# Side-chain replacements in a minibinder against the UvrC GIY-YIG domain

The target is the GIY-YIG domain of UvrABC system protein C from Borrelia garinii subsp. bavariensis.

Target sequence: TTSGCYKMLNENKKILYIGKAKNLRSRIKSYFLEKKSHKIKILMKNVKSIEVITTNSEYEALLLECNLIKTHKPDYNV

Starting binder sequence: SNMVRKVEELLEELLEAVEEGNVKEAREITREIRRELRKMSIKELWKAADIIFDLMEEVENPDLFPVLARLGFYALKLIDEKEDAQ

In silico complex, binder last:
Amino acid sequence: TTSGCYKMLNENKKILYIGKAKNLRSRIKSYFLEKKSHKIKILMKNVKSIEVITTNSEYEALLLECNLIKTHKPDYNV
Amino acid sequence: SNMVRKVEELLEELLEAVEEGNVKEAREITREIRRELRKMSIKELWKAADIIFDLMEEVENPDLFPVLARLGFYALKLIDEKEDAQ
């Protein structure tokens, strides 16, 4: 299994959401199955692409995720 | 279906191109996969997305994970667009 982070980007390459790579499939699947969430519907309409940064360990992925969230403060992260 | 089989064959070619470091070929195969996905029905797209995400979780080469992640995401966006058009 791959360790790392993913970034969800809008058409202007603005980072909308950051998550860990291990959660990518389940997170994306839930977005398309959970039609009821207003916030998720808006996110998915704005997301145009994703980018992935791999790391050598899950610990490194956790640290990277924290750093990216602190730096970019994406609108759709808590 | 024949379109899903075509994508499976292209995915095999993509895995080989990435393993060999052939960046130009990998890009061309990715574009071809996207073209095939655009032709698919919603039912076929769900099947293709599952195949792509299954591969993404099985591969050990870290260069393949981002490529497969983007393709799987693209397939799901196509499903969303087609459902909105109904």
């Amino acid at each position: 299994t791959t360790s790392g982070c993913y970034k969800m980007l809008n058409e202007n390459k603005k980072i909308l959401y950051i998550g860990k790579a291990k959660n990518l499939r389940s997170r994306i699947k839930s977005y398309f199955l959970e039609k009821k969430s207003h916030k998720i519907k808006i996110l998915m309409k704005n997301v145009k692409s994703i980018e992935v940064i791999t790391t050598n360990s899950e610990y490194e992925a956790l640290l990277l995720e924290c750093n990216l969230i602190k730096t970019h403060k994406p609108d759709y992260n808590v | 279906s024949n379109m899903v089989r075509k994508v499976e064959e292209l995915l095999e070619e993509l895995l080989e191109a990435v393993e060999e470091g052939n960046v130009k070929e990998a890009r061309e195969i990715t574009r071809e996969i996207r073209r095939e996905l655009r032709k698919m029905s919603i039912k076929e797209l769900w099947k293709a997305a599952d195949i792509i995400f299954d591969l993404m979780e099985e591969v050990e080469n870290p260069d393949l994970f981002p490529v497969l992640a983007r393709l799987g995401f693209y397939a799901l966006k196509l499903i969303d667009e087609k459902e909105d058009a109904q």

Every structure and outcome here comes from computer prediction, not from an assay.

Variant 1. Replacing two binder aspartates, D54G in helix 3 and D84L in helix 4, is predicted to diminish binding. In the parent sequence, D54 forms a salt bridge with target R25, and D84 forms one with target K45. Both charges disappear, and glycine also tends to weaken a helix. The variant cannot be placed reliably on the target, and neither replacement can be blamed alone.

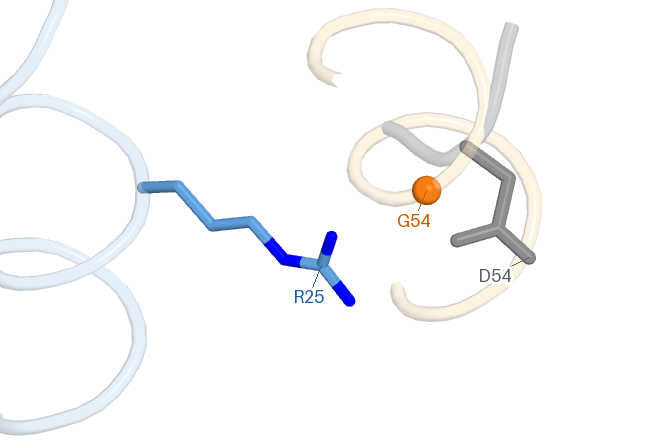
The binder's D54G beside target R25, with the old side chain in gray, the new one in orange and the target's residues in blue. Only one of the repeated predictions is pictured each time, with dashes for its possible hydrogen bonds; some don't hold up in repeat predictions, and the text doesn't count them.

Variant 2. L76N, in binder helix 4, brings a large predicted loss. The leucine rests against target I28 and F32, two nonpolar side chains on a helix. No dependable binding arrangement emerges with asparagine, probably because a small polar amide covers this greasy surface poorly and is costly to remove from water.

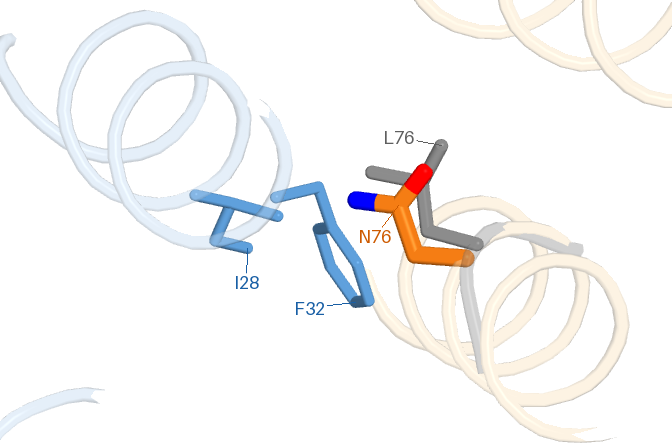
L76N with target I28 and F32, the variant overlaid on the parent's pose.

Variant 3. With K77V in helix 4, the binder ranks worse. The lysine hydrogen-bonds to the backbone of target M44 and V47. Valine has neither the reach nor a side-chain donor to do the same, which may explain the loss, although the variant's position on the target is uncertain.

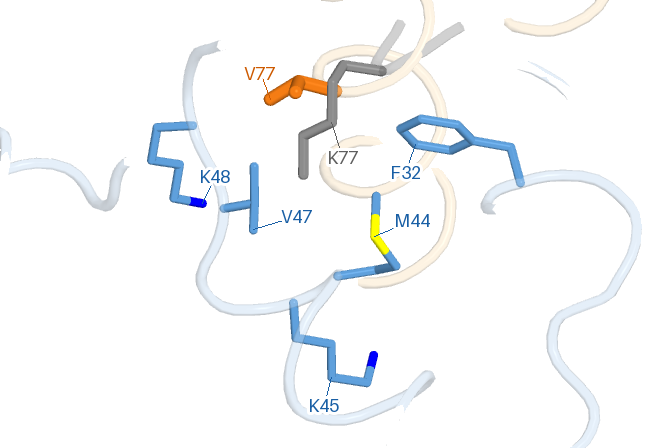
K77V among target F32, M44, K45, V47 and K48.

Variant 4. K77P puts proline at the same site, and predicted affinity falls sharply. Again the lysine's hydrogen bonds are forfeited and the modelled complex is unreliable. Proline also lacks the backbone NH that a helix needs, so distortion of helix 4 could be why it costs more than valine.

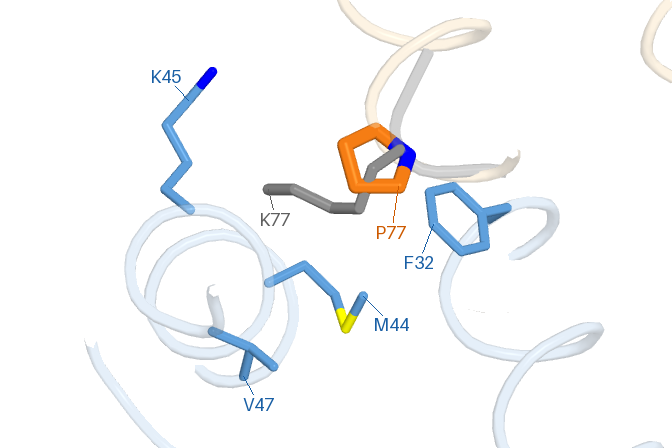
K77P superimposed on the parent's pose, with target F32, M44, K45 and V47.

Variant 5. A69Y, in helix 4, is expected to hurt. The alanine only grazes target L24, I50 and V52, but light contact need not mean room for an aromatic ring. Crowding is a plausible cause, with no trustworthy structure of the variant to confirm it.

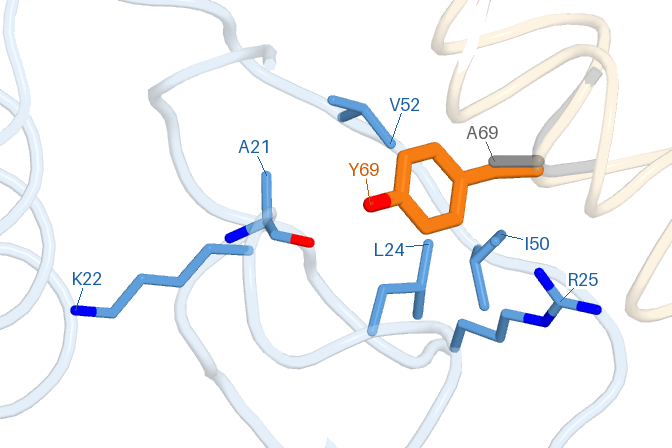
A69Y overlaid on the parent's pose, near target A21, K22, L24, R25, I50 and V52.

Variant 6. Together, T30S in helix 2 and F65M in helix 4 are predicted to boost binding. Binder position 30 has no consistent target contact before or after. F65 lies against target T2, A21, L24 and V52, whereas methionine touches T2 and T54. Elsewhere, binder F53 gains a backbone hydrogen bond to target R25 and packing against I28, while binder A69 settles onto target V52. A flexible side chain in place of a rigid ring may let the helices seat more closely, but the two replacements are not tested separately. Both enter the parent sequence.

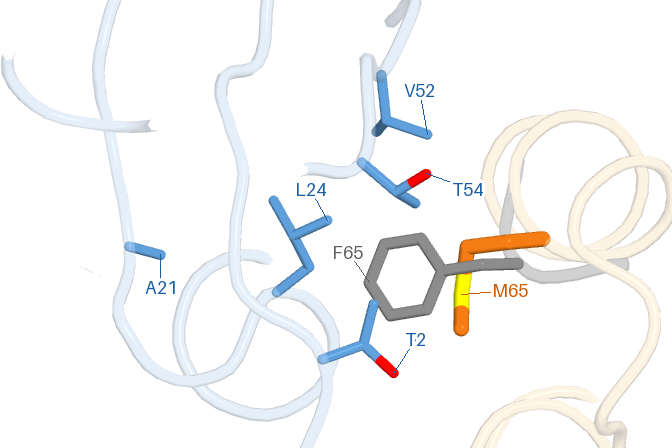
F65M with target T2, A21, L24, V52 and T54.

Variant 7. W46F, in helix 3, ranks far worse. In the current parent, the tryptophan leans on target L33. Phenylalanine is smaller but still aromatic, and yet the binder no longer finds a well-defined placement. That contact alone does not explain so large an effect.

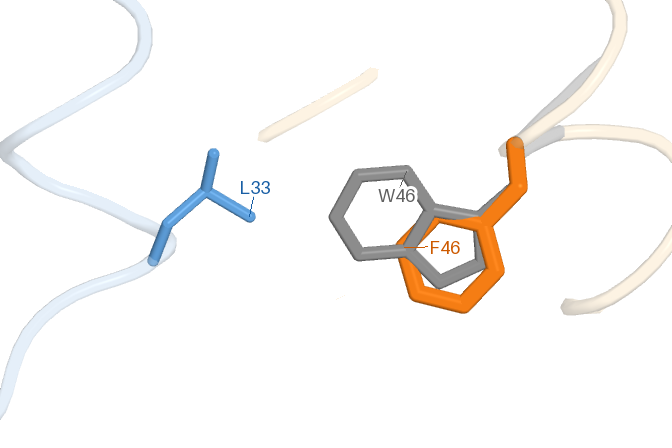
W46F and target L33, with the variant set onto the parent's pose.

Variant 8. The helix 4 pair M65S and R70F gives a predicted loss. Serine gives up the methionine's contacts with target T2 and T54, while position 70 trades a salt bridge with target E51 for packing against K48 and S49. Binder F53 loses its hydrogen bond to target R25 and its contact with K29, binder M56 leaves R25, and binder K77 comes near the like-charged target K48. New contacts, from binder F73 to target I28 and from binder D80 to target K36, apparently fail to compensate. Either replacement could be responsible.

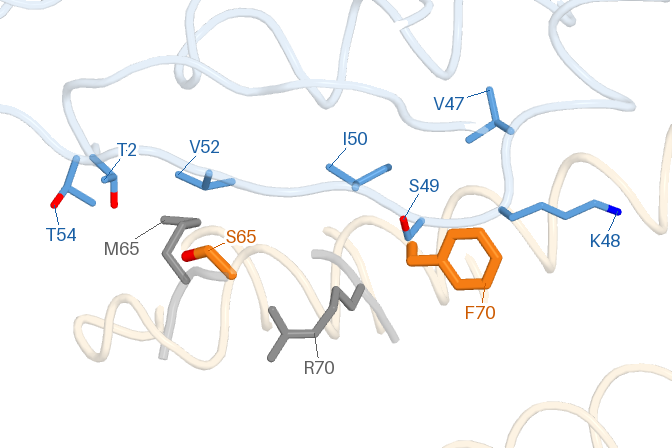
R70F and M65S with target T2, V47, K48, S49, I50, V52 and T54.

Variant 9. With R70V alone, predicted affinity rises strongly. The arginine's salt bridge to target E51 gives way to valine packing on target I50. Binder P66 gains contact with target T54, and binder F73 with target I28, although the salt bridge from binder D54 to target R25 is lost. A compact nonpolar group seems to fit helix 4 better against the target's strand, and such packing can outweigh salt bridges, which compete with water. R70V is carried forward.

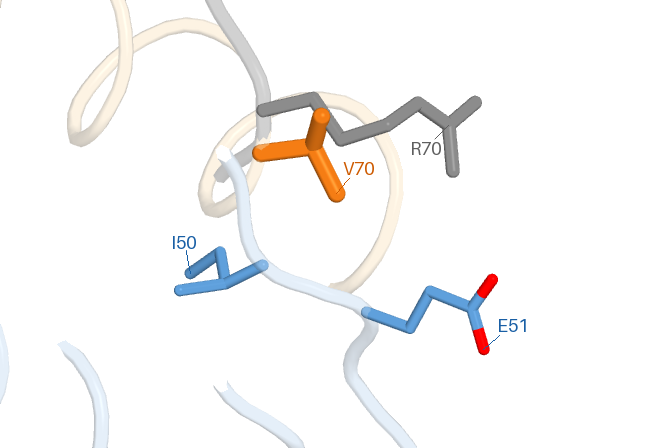
R70V beside target I50 and E51.

Variant 10. P66A, early in helix 4, is expected to hurt considerably. Proline sits against target V52 and T54, while alanine touches I50 instead. Binder M65 also loses target T54, and binder F53 loses its hydrogen bond to target R25. The proline ring may both supply packing and set how the helix lies along the strand.

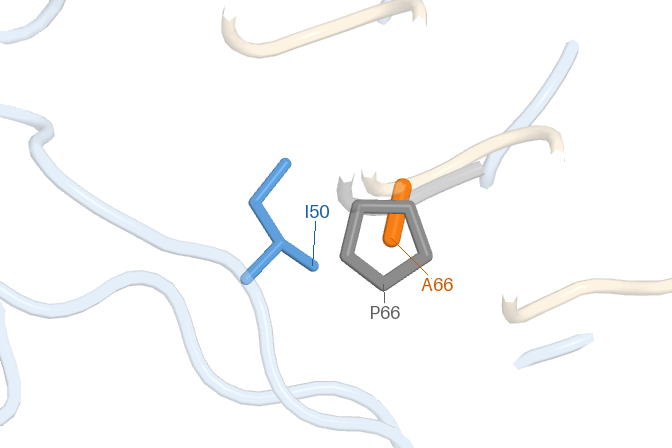
P66A near target I50, with the parent binder overlaid on the variant's pose.

Variant 11. M65Y ranks worse than the parent sequence. Tyrosine keeps the contacts with target T2 and T54, adds L24, and hydrogen-bonds to the backbone of R25. The salt bridge between binder D54 and target R25 also returns. These additions do not account for the result, and they show that a richer set of contacts need not rank better.

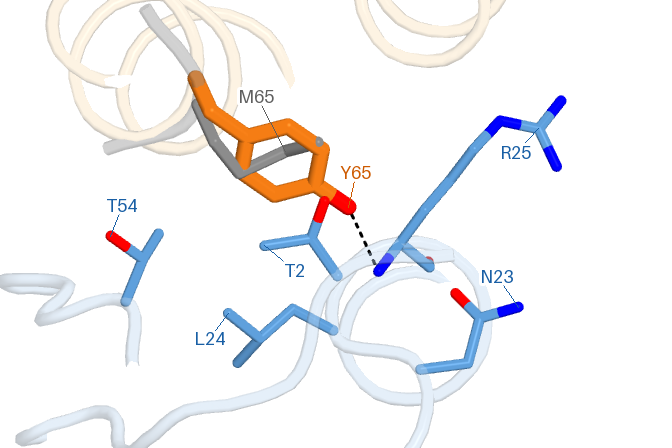
M65Y with target T2, N23, L24, R25 and T54.

Variant 12. W46D, in helix 3, yields a predicted gain and joins the parent sequence. By now the tryptophan only brushes target L33, and aspartate makes no lasting contact. A charged group may suit this marginal site better than an aromatic ring, especially near a target rich in lysine and arginine. That idea fits the poor showing of phenylalanine, though it leaves the gap between the two rings unexplained.

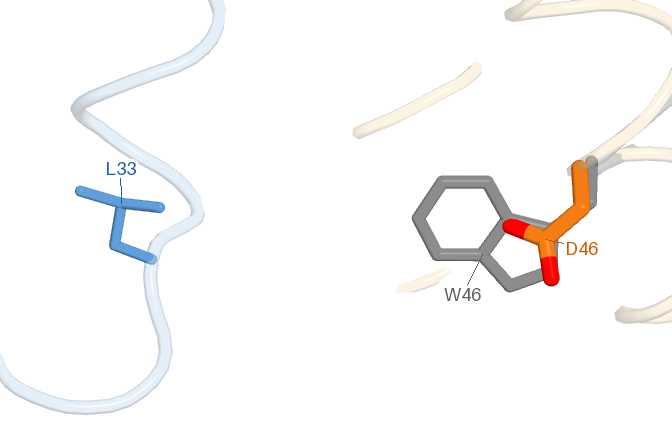
W46D beside target L33.

Variant 13. V70Q is predicted to diminish binding greatly. Valine's contact with target I50 is gone and the binder adopts a different pose, with glutamine against target Y76, N77 and V78 and hydrogen-bonded to the N77 backbone. The shift suggests that a longer, polar side chain is poorly accommodated where valine sits.

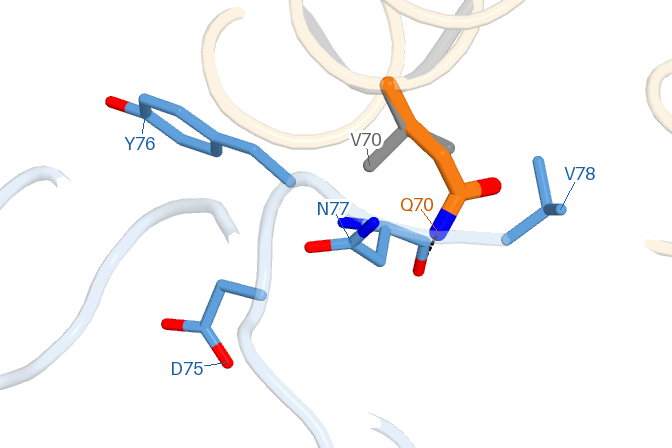
V70Q with target D75, Y76, N77 and V78, the parent binder superimposed on the variant's pose.

Variant 14. Predicted affinity falls steeply with L76F in helix 4. Leucine and phenylalanine both contact target K29 and F32, so the partners offer no explanation. Since asparagine also fares badly here, the site may require leucine's shape as well as its nonpolar character.

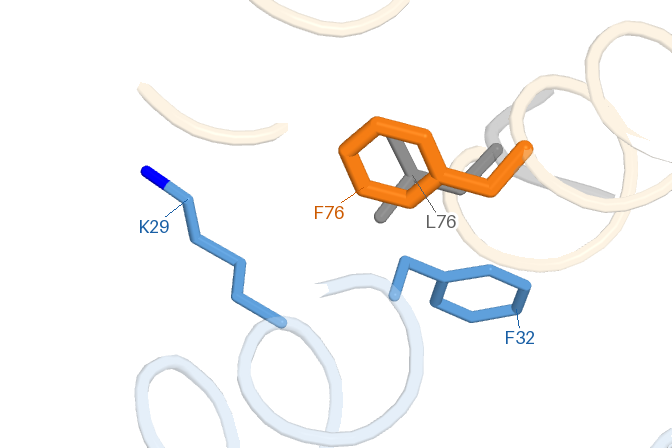
L76F against target K29 and F32.

Variant 15. M65Y, now in a parent that carries D46, is again a predicted loss. As before, tyrosine retains target T2 and T54 and adds L24 and a hydrogen bond to the R25 backbone. The cause stays unclear, but the repeat suggests that methionine's flexibility suits this spot better than a stiff ring.

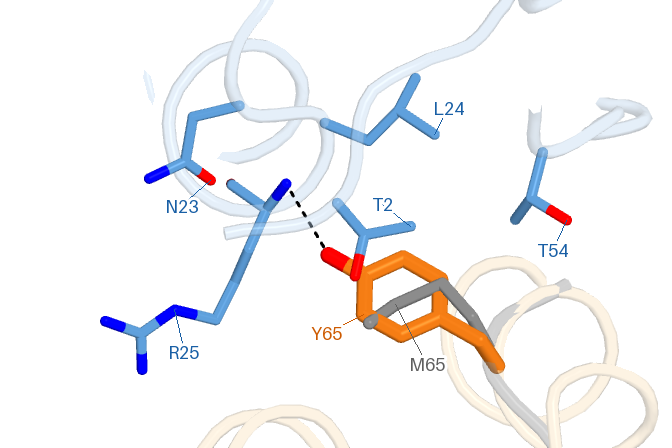
M65Y amid target T2, N23, L24, R25 and T54.

Variant 16. M56N, in helix 3, ranks far worse. Methionine lies against target R25, whereas asparagine only skims target K45 in an altered binding pose. Arginine offers a hydrocarbon stem as well as a charge, and a long nonpolar side chain probably covers it better than a short amide can.

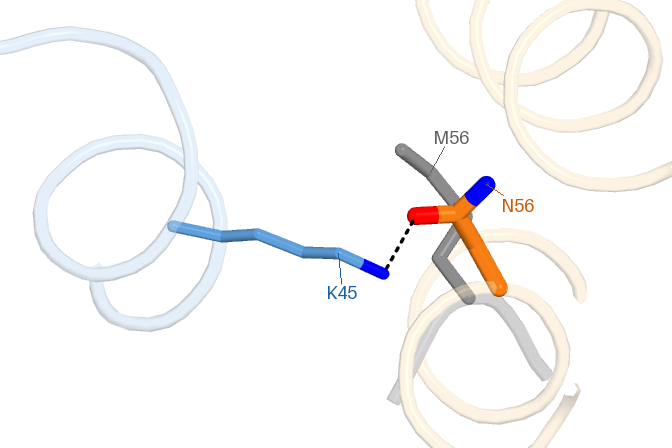
M56N near target K45, with the parent binder set onto the variant's pose.

Variant 17. D50N, in helix 3, leaves predicted affinity essentially unchanged. Although D50 forms a salt bridge with target R25 in the starting design, it has no stable partner in the current parent, and neither does asparagine. The charge now appears dispensable, and the parent sequence stays as it is.

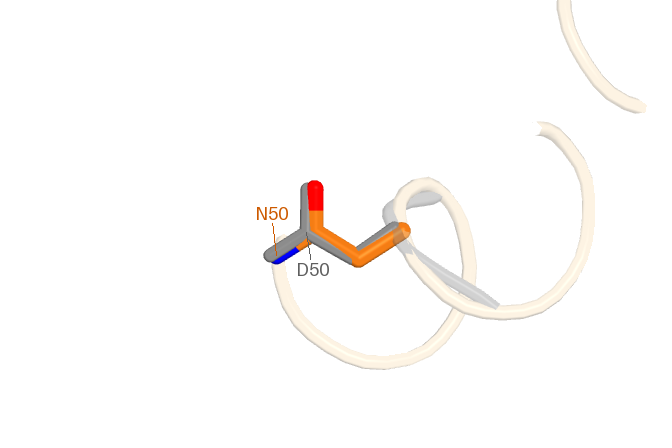
D50N, with no target residue close enough to draw.

Variant 18. E16K reverses a charge in helix 1 and ranks about level with the parent sequence. Neither side chain engages the target, which probably explains the indifference. The replacement is not kept.

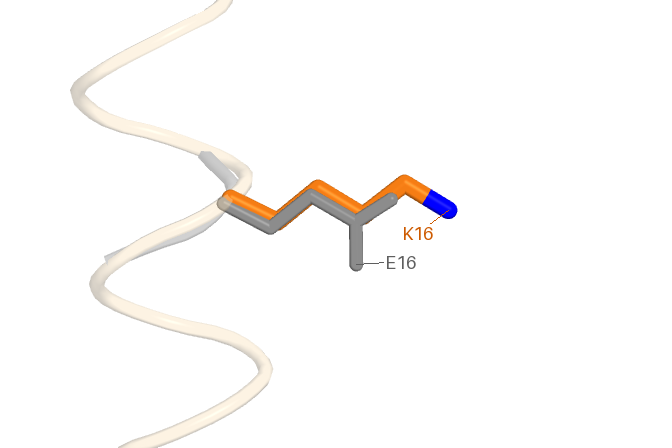
E16K, with no target residue near enough to appear.

Variant 19. Combining M65Y and L76F produces a large predicted loss. Position 65 still touches target T2 and T54, and position 76 still touches target K29 and F32. The losses lie elsewhere: binder F53's hydrogen bond to target R25, binder A69's contact with target V52, and binder K77's contact with target F32. The bulkier rings may prop the helices away from the surface. Each replacement is also expected to hurt alone, L76F more severely.

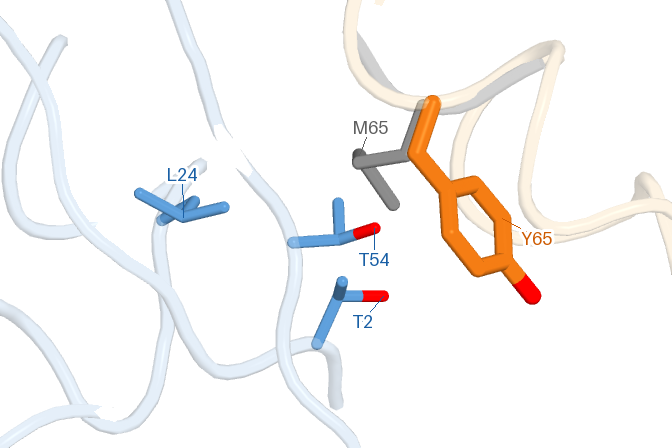
M65Y with target T2, L24 and T54.

The best design overall is variant 12, which carries T30S, W46D, F65M and R70V. It ranks far better than the starting design, and its interface is predicted with confidence.

Final binder sequence: SNMVRKVEELLEELLEAVEEGNVKEAREISREIRRELRKMSIKELDKAADIIFDLMEEVENPDLMPVLAVLGFYALKLIDEKEDAQ

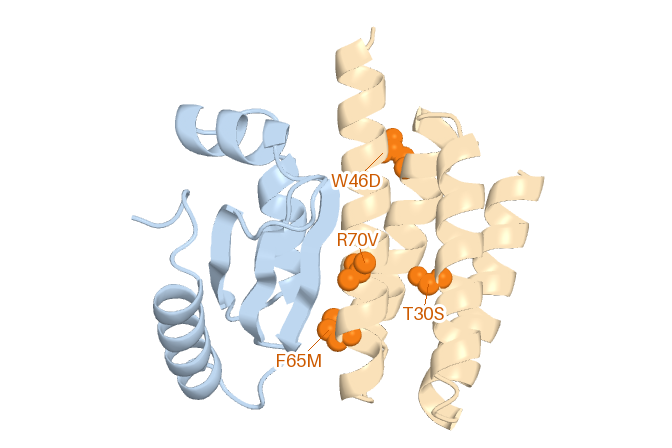
The whole final complex, with the target pale blue, the binder pale orange and the side chains that differ from the start as orange spheres.

The predictions favor a binder that lays closely fitting, mostly nonpolar side chains from helices 3 and 4 across the target. Along the target's strand, they favor flexible M65 against target T2 and T54, P66 against V52 and T54, small A69 against V52, and compact V70 against I50. Binder F73, never varied, spans target I28, F32, M44, V47, S49 and I50. Binder L76, K77 and D80 gather around target F32, with leucine preferred at 76. In helix 3, binder F53, M56 and E57 surround target R25 with aromatic, long nonpolar and acidic side chains.

The polar contacts in the favored model include hydrogen bonds from binder K77 to the backbone of target M44 and V47, and a backbone hydrogen bond from binder F53 to target R25. Salt bridges, untested by replacement, join binder E57 to target R25 and binder E81 to target K48. Away from the contact surface, aspartate ranks best of the residues tried at binder position 46, while positions 16 and 50 tolerate the charge changes made.

The predictions disfavor tyrosine at binder positions 65 and 69, phenylalanine at 46 and 76, polar amides at 56, 70 and 76, and giving up P66 or K77. On this target, they appear to reward a snug fit more than added bulk or extra salt bridges.